The starting design was a nanobody (VHH) of 122 residues, modelled against a YHS domain-containing protein from Pseudomonadota.

Target sequence: MPKARLLITTVMLLLFTLGNTWAAERINTLEKQGLFSYQPNGIAIRGYDTVAYFTQGKPLEGKKQFVTEWQGATWRFASQEHLDLFKSEPEKYAPQYGGYCAYGVAQSNLVKIEPDQWTIYDDKLYLNYNAKLNEEWKQDIPGFIKTGDELFESLLKTQ

Starting nanobody: QVQLVESGGGLVQAGGSLRLSCAASGRTSSIIEIGWFRQAPGKERDIVAAIAWSGDRIYYADSVKGRFTISRDNAKNTVYLQMNSLKPEDTAVYYCNANHESPSGLGYLNSWGQGTQVTVSS

Predicted starting complex, target first:
Amino acid sequence: MPKARLLITTVMLLLFTLGNTWAAERINTLEKQGLFSYQPNGIAIRGYDTVAYFTQGKPLEGKKQFVTEWQGATWRFASQEHLDLFKSEPEKYAPQYGGYCAYGVAQSNLVKIEPDQWTIYDDKLYLNYNAKLNEEWKQDIPGFIKTGDELFESLLKTQ
Amino acid sequence: QVQLVESGGGLVQAGGSLRLSCAASGRTSSIIEIGWFRQAPGKERDIVAAIAWSGDRIYYADSVKGRFTISRDNAKNTVYLQMNSLKPEDTAVYYCNANHESPSGLGYLNSWGQGTQVTVSS
Repeated sequence: MPKARLLITTVMLLLFTLGNTWAAERINTLEKQGLFSYQPNGIAIRGYDTVAYFTQGKPLEGKKQFVTEWQGATWRFASQEHLDLFKSEPEKYAPQYGGYCAYGVAQSNLVKIEPDQWTIYDDKLYLNYNAKLNEEWKQDIPGFIKTGDELFESLLKTQ
Repeated sequence: QVQLVESGGGLVQAGGSLRLSCAASGRTSSIIEIGWFRQAPGKERDIVAAIAWSGDRIYYADSVKGRFTISRDNAKNTVYLQMNSLKPEDTAVYYCNANHESPSGLGYLNSWGQGTQVTVSS
């Protein structure tokens, strides 16, 4: 009975496990907390402007005044123009796989990314964990995408 | 494949002390960091303290520095949180977290315990 009461009191309506957190949020909000740990903090893609990858070809930090809510996360942009673009076509400017590491998804893992480890392929944004995995992903982009597309939705349910 | 079990929570007067334990099992060789987090009703889960599995690096949140001490016992794969000078605002469910290497070696995963309640009465 004590364990059941504890589970009930810590449940956010149904997701009682893992201390009332969404272990696999659809959008990657993982941010460093502690020494080495990455934890969800509600801010998409470490606060980076995902439109900037398309319009300027580089990672840019978003600003607190240019924000919108989408798919359960807060997205930040470097300008009003980028915010407006995202709001009009969020699927176009959001990274694939919720912004989790594309290499990691193909290996059945949902893990953090580095904002400067990105690739646009066939007009879609992919992010990766570090430089090594970004380069490895690039060695077989179609193969990794095929696998990632097959796995991503199921990873959200089992993580 | 890392399992964590917390213990040591309870009801204590303000100014009192409690010692929480986090026993790790499973793939403990993959652990790089154990952390204590807490979540009060209506609030987000916040980090309290963390210790590298090597034992030589420690993190404390500002709100607990000087009052809480994190330590580990490698022989038992157990991490402790000694909580002194407790205040009513320390009331929360305390969770142990292990940051550990994924089985594929592709980054780090988190494992969580079920939590232990700490209640500090005024």

The nanobody sat across two patches of the target. Residues are numbered sequentially along each chain, with no antibody numbering scheme. The first patch ran from Gln33 to Gln39, a loop leading into a strand. There, binder Glu33 in CDR1 hydrogen-bonded to the backbone of Leu35, Phe36 and Ser37, CDR2 rested against Leu35, and binder Asn110 hydrogen-bonded to Ser37, Gln39 and the backbone of Tyr38. At the second patch, Leu106 and Tyr108 of CDR3 lay against target Tyr103, Gln107, Tyr129 and Leu133.

Nothing was tested at the bench; all structures and effects on binding are a model's predictions. Each variant was made from the best design so far.

## Variant 1: position 33

Histidine in place of Glu33 was strongly disfavored by the calculation. The glutamate had hydrogen-bonded to the target loop's backbone while lying against Leu35 and Phe36. With histidine the nanobody could not be placed reliably, so the loss of those bonds is only a likely explanation. Glu33 stayed.

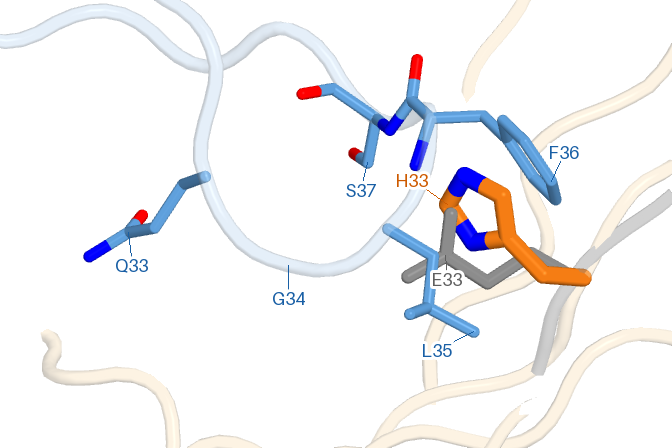
Histidine (orange) in place of Glu33 (gray), with the variant overlaid on the earlier pose and target Gln33 to Ser37 in blue. Only one of the repeated predictions is pictured each time, with dashes for its possible hydrogen bonds; some don't hold up in repeat predictions, and the text doesn't count them.

## Variant 2: position 99

Tyrosine in place of Asn99 was predicted to strengthen binding. In CDR3, the asparagine had touched only target Ser37, whereas the tyrosine also reached Phe36 and Tyr38, plausibly because a broad ring suits these aromatic neighbours. Binder Asn97 gained a hydrogen bond to target Gln39, and binder Asn110 lost its bond to Ser37. Tyr99 was carried forward.

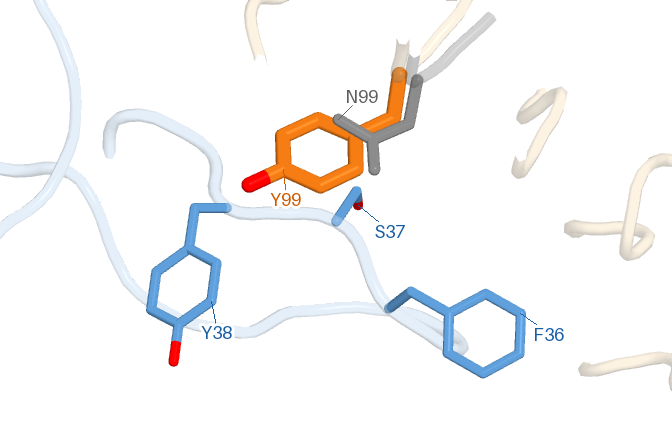
Tyrosine in place of Asn99, with target Phe36, Ser37 and Tyr38.

## Variant 3: position 99

With serine in place of Tyr99, predicted binding was reduced. Serine touched and hydrogen-bonded to target Ser37 but gave up Phe36 and Tyr38. The new bond apparently did not repay the lost aromatic contact, and Tyr99 was retained.

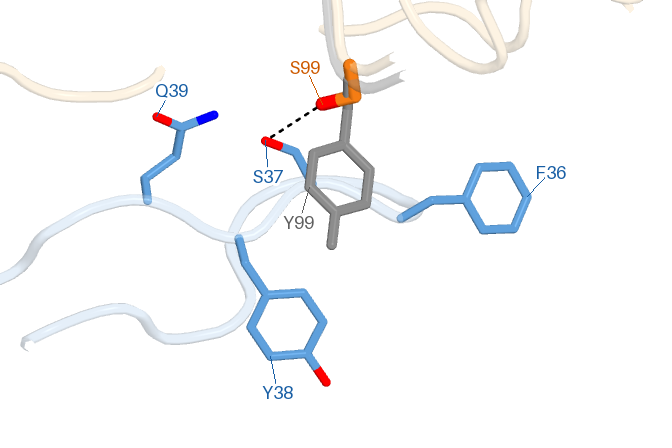
Serine in place of Tyr99, with target Phe36 to Gln39.

## Variant 4: position 106

Serine in place of Leu106 was predicted to weaken binding. The leucine had nestled against target Tyr103, Gln107 and Leu133. Serine made no lasting contact, and the nanobody adopted another pose, suggesting that a hydrophobic side chain here helped hold CDR3 on this partly helical surface. Leu106 stayed.

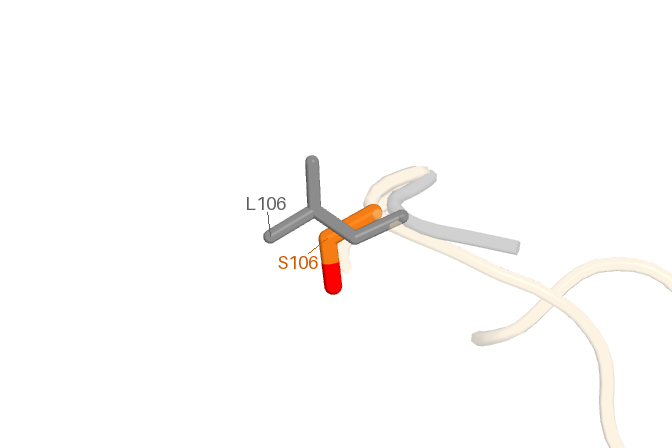
Serine in place of Leu106, with the earlier binder overlaid on the new pose and no target residue near enough to draw.

## Variant 5: position 107

With serine in place of Gly107, the nanobody was predicted to bind much more weakly. The glycine had only grazed target Val111 and Tyr129. Serine found no stable partner, and the pose changed. A small polar group may be a poor match for that largely nonpolar surface. The substitution was dropped.

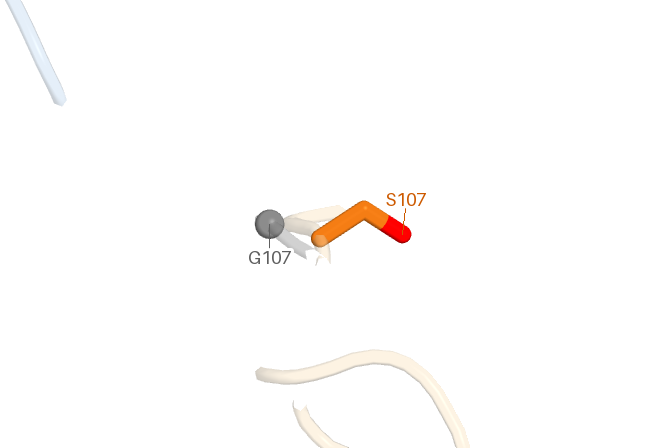
Serine in place of Gly107, with the earlier binder superposed on the new pose and no target residue within drawing range.

## Variant 6: position 58

Threonine in place of Ile58 left predicted binding essentially unchanged. Both side chains merely brushed target Leu35, so this CDR2 position probably contributed little to the interface. Ile58 was kept.

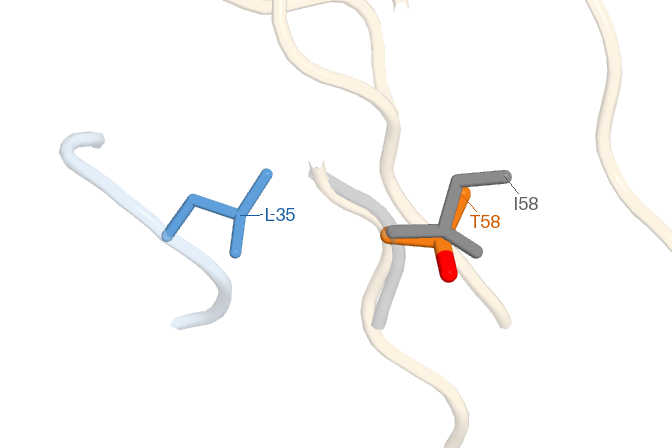
Threonine in place of Ile58, with target Leu35.

## Variant 7: position 107

With leucine in place of Gly107, predicted binding was greatly improved. Where glycine had hardly reached the target, leucine settled against Val111, Tyr129 and Leu133, probably burying hydrophobic surface that had gone unused.

Contacts shifted around it. Binder Leu106 exchanged target Tyr103 for Lys132, binder Tyr108 gained a backbone hydrogen bond to Tyr129, and binder Leu109 met target Asn109. Binder Ser104 lost a hydrogen bond to that asparagine, and Tyr99 lost contact with target Tyr38. This variant became the best design so far.

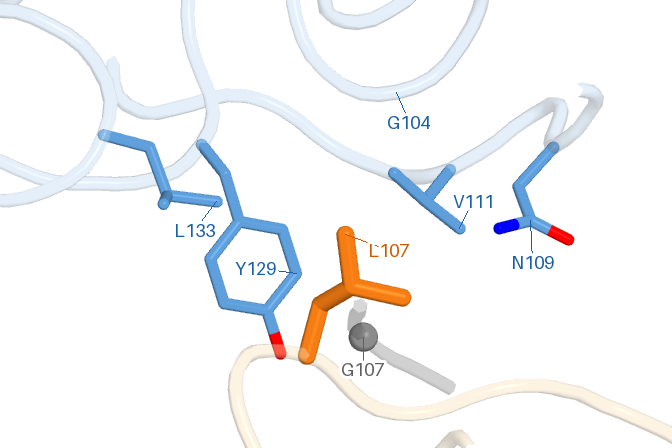
Leucine in place of Gly107, with target Gly104, Asn109, Val111, Tyr129 and Leu133.

## Variant 8: position 107

Phenylalanine in place of Leu107 was neither favored nor disfavored by the calculation. The ring kept leucine's partners and added target Gly104, Gln107 and Asn109. Binder Arg57 picked up target Phe36, while Leu106 let go of Lys132. Leucine may already have covered the hydrophobic surface that mattered, and it remained.

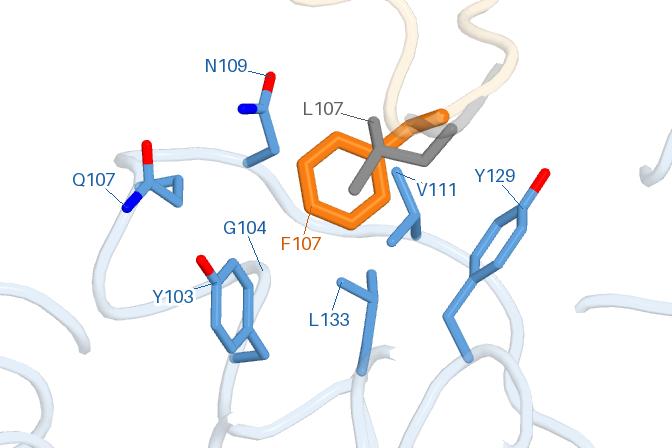
Phenylalanine in place of Leu107, with target residues including Gln107, Asn109, Val111, Tyr129 and Leu133.

## Variant 9: position 99

Lysine in place of Tyr99 was predicted to weaken binding severely. The tyrosine had rested on target Phe36 and Ser37, but the lysine variant gave no trustworthy pose to compare. A flexible, charged chain is presumably a poor substitute for a ring beside Phe36. Tyr99 stayed.

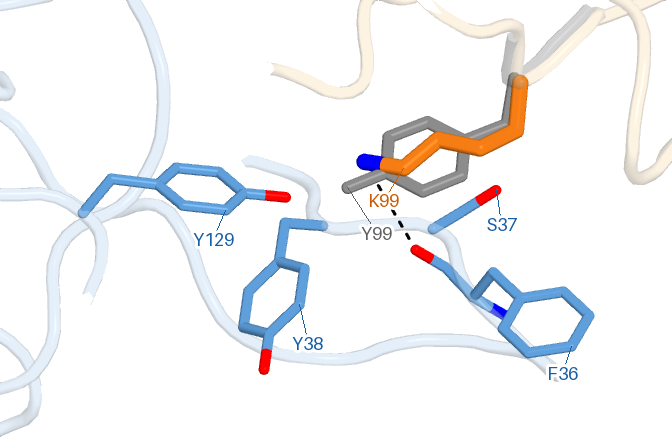
Lysine in place of Tyr99, with target Phe36, Ser37, Tyr38 and Tyr129.

## Variant 10: position 99

Glutamate in place of Tyr99 sharply reduced predicted binding, although it still touched target Phe36 and Ser37. Binder Leu106 regained target Tyr103 and Asn110 its hydrogen bond to Ser37, while binder Tyr59 lost Gly34. These contacts do not explain so large a drop. One possibility is the cost of stripping water from a charge next to an aromatic ring. Tyrosine was kept.

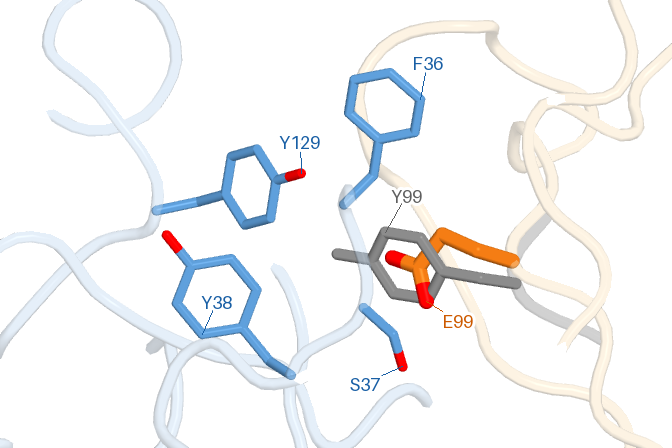
Glutamate in place of Tyr99, with target Phe36, Ser37, Tyr38 and Tyr129.

## Variant 11: position 109

Glutamate in place of the binder's Leu109 was disfavored by the calculation. Leucine had lain against target Asn109, which glutamate scarcely reached, and framework Trp112 lost contact with target Trp22. The charged side chain may have preferred solvent to the interface. Leu109 stayed.

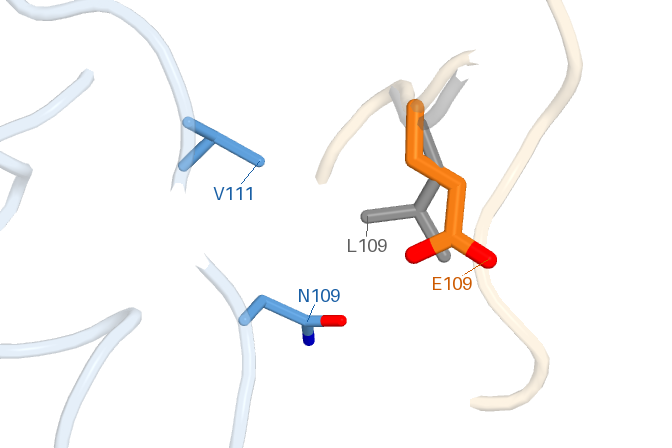
Glutamate in place of binder Leu109, with target Asn109 and Val111.

## Variant 12: position 33

With valine in place of Glu33, the design was predicted to bind far more weakly. Valine still touched target Phe36, but the hydrogen bonds to the loop backbone were gone, and both this position and binder Ala50 lost Leu35. Valine's side chain cannot accept hydrogen bonds, which probably accounts for much of the loss. Glu33 was retained.

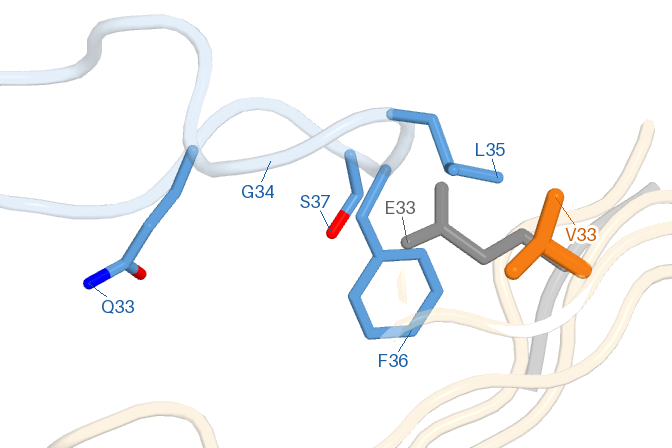
Valine in place of Glu33, with target Gln33 to Ser37.

## Variant 13: position 108

Valine in place of Tyr108 was predicted to weaken binding. The backbone hydrogen bond to target Tyr129 survived, but neighbouring Leu107 traded target Val111 for Asn109, and binder Arg57 gained Phe36. The tyrosine may have acted indirectly, keeping Leu107 over its hydrophobic partners. It stayed in the design.

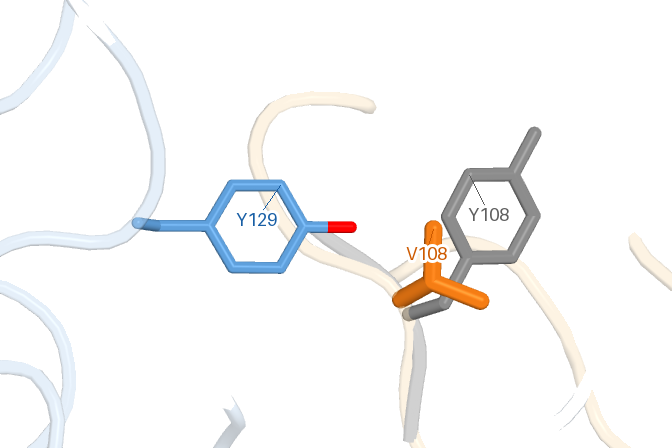
Valine in place of Tyr108, with target Tyr129.

## Variant 14: position 59

With asparagine in place of Tyr59, predicted binding was reduced. This CDR2 tyrosine had covered target Gly34 and Leu35, whereas asparagine only skimmed Leu35. Binder Glu33 gained contact with Gly34 and a further hydrogen bond to Ser37, apparently too little to replace the ring. Tyr59 was kept.

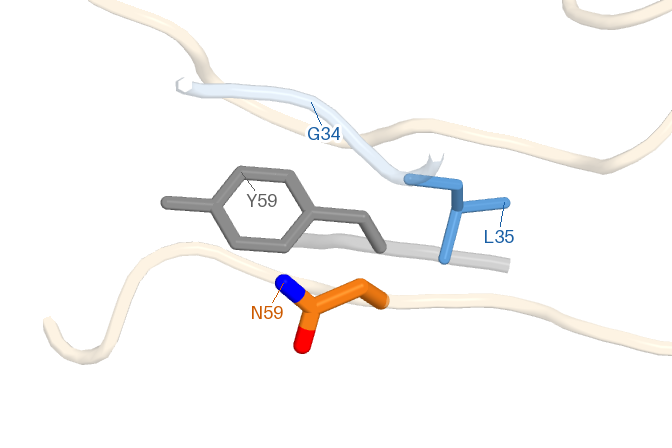
Asparagine in place of Tyr59, with target Gly34 and Leu35.

## Variant 15: position 109

Phenylalanine in place of the binder's Leu109 was predicted to weaken binding. It met target Asn109 as leucine had, and binder Leu106 regained target Tyr103. The contacts leave this result unexplained, though the rigid ring may have fitted less comfortably. Leu109 remained.

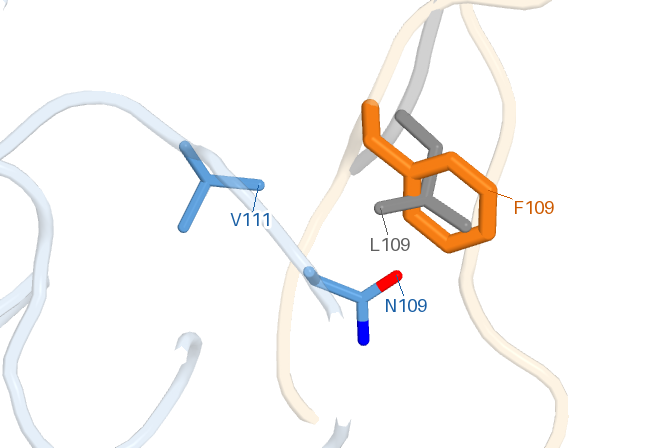
Phenylalanine in place of binder Leu109, with target Asn109 and Val111.

## Variant 16: position 33

Tryptophan in place of Glu33 was heavily disfavored by the calculation, and no dependable pose emerged. The bulky indole presumably could not reproduce the carboxylate's hold on the backbone of target Leu35, Phe36 and Ser37, in keeping with the histidine and valine results. Glu33 stayed.

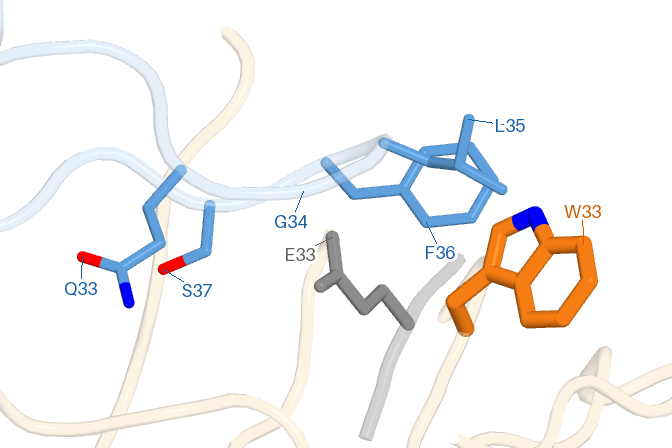
Tryptophan in place of Glu33, with target Gln33 to Ser37.

## The resulting design

The best design overall was variant 7, with tyrosine in place of Asn99 and leucine in place of Gly107. It was predicted to bind much more tightly than the starting nanobody, and its interface was modelled with confidence.

Final nanobody: QVQLVESGGGLVQAGGSLRLSCAASGRTSSIIEIGWFRQAPGKERDIVAAIAWSGDRIYYADSVKGRFTISRDNAKNTVYLQMNSLKPEDTAVYYCNAYHESPSGLLYLNSWGQGTQVTVSS

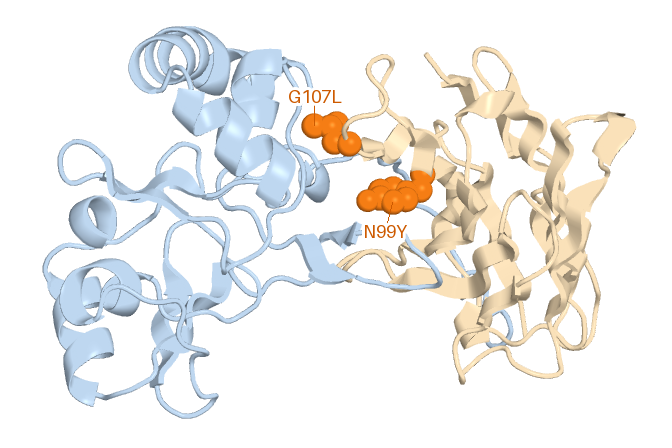
The whole final complex, with the target pale blue, the binder pale orange, and the Tyr99 and Leu107 side chains as orange spheres.

At the target loop from Gly34 to Ser37, the predictions favored a glutamate at binder position 33 to hydrogen-bond to the backbone, with tyrosines at 59 and 99 covering Leu35 and Phe36. Binder Asn110 and several framework residues also touched the target, but were never varied.

At the patch around target Val111, Tyr129 and Leu133, they favored a hydrophobic stretch of CDR3: leucine at 106, leucine or phenylalanine at 107, tyrosine at 108 and leucine at 109.

The calculation argued most strongly against replacing Glu33, placing either charge at 99, or putting serine at 107. It also disfavored small polar residues at 59, 99 and 106, valine at 108, and glutamate or phenylalanine at 109. Extra contacts alone did not improve predicted binding; the gains came where a larger, uncharged side chain reached nonpolar target surface.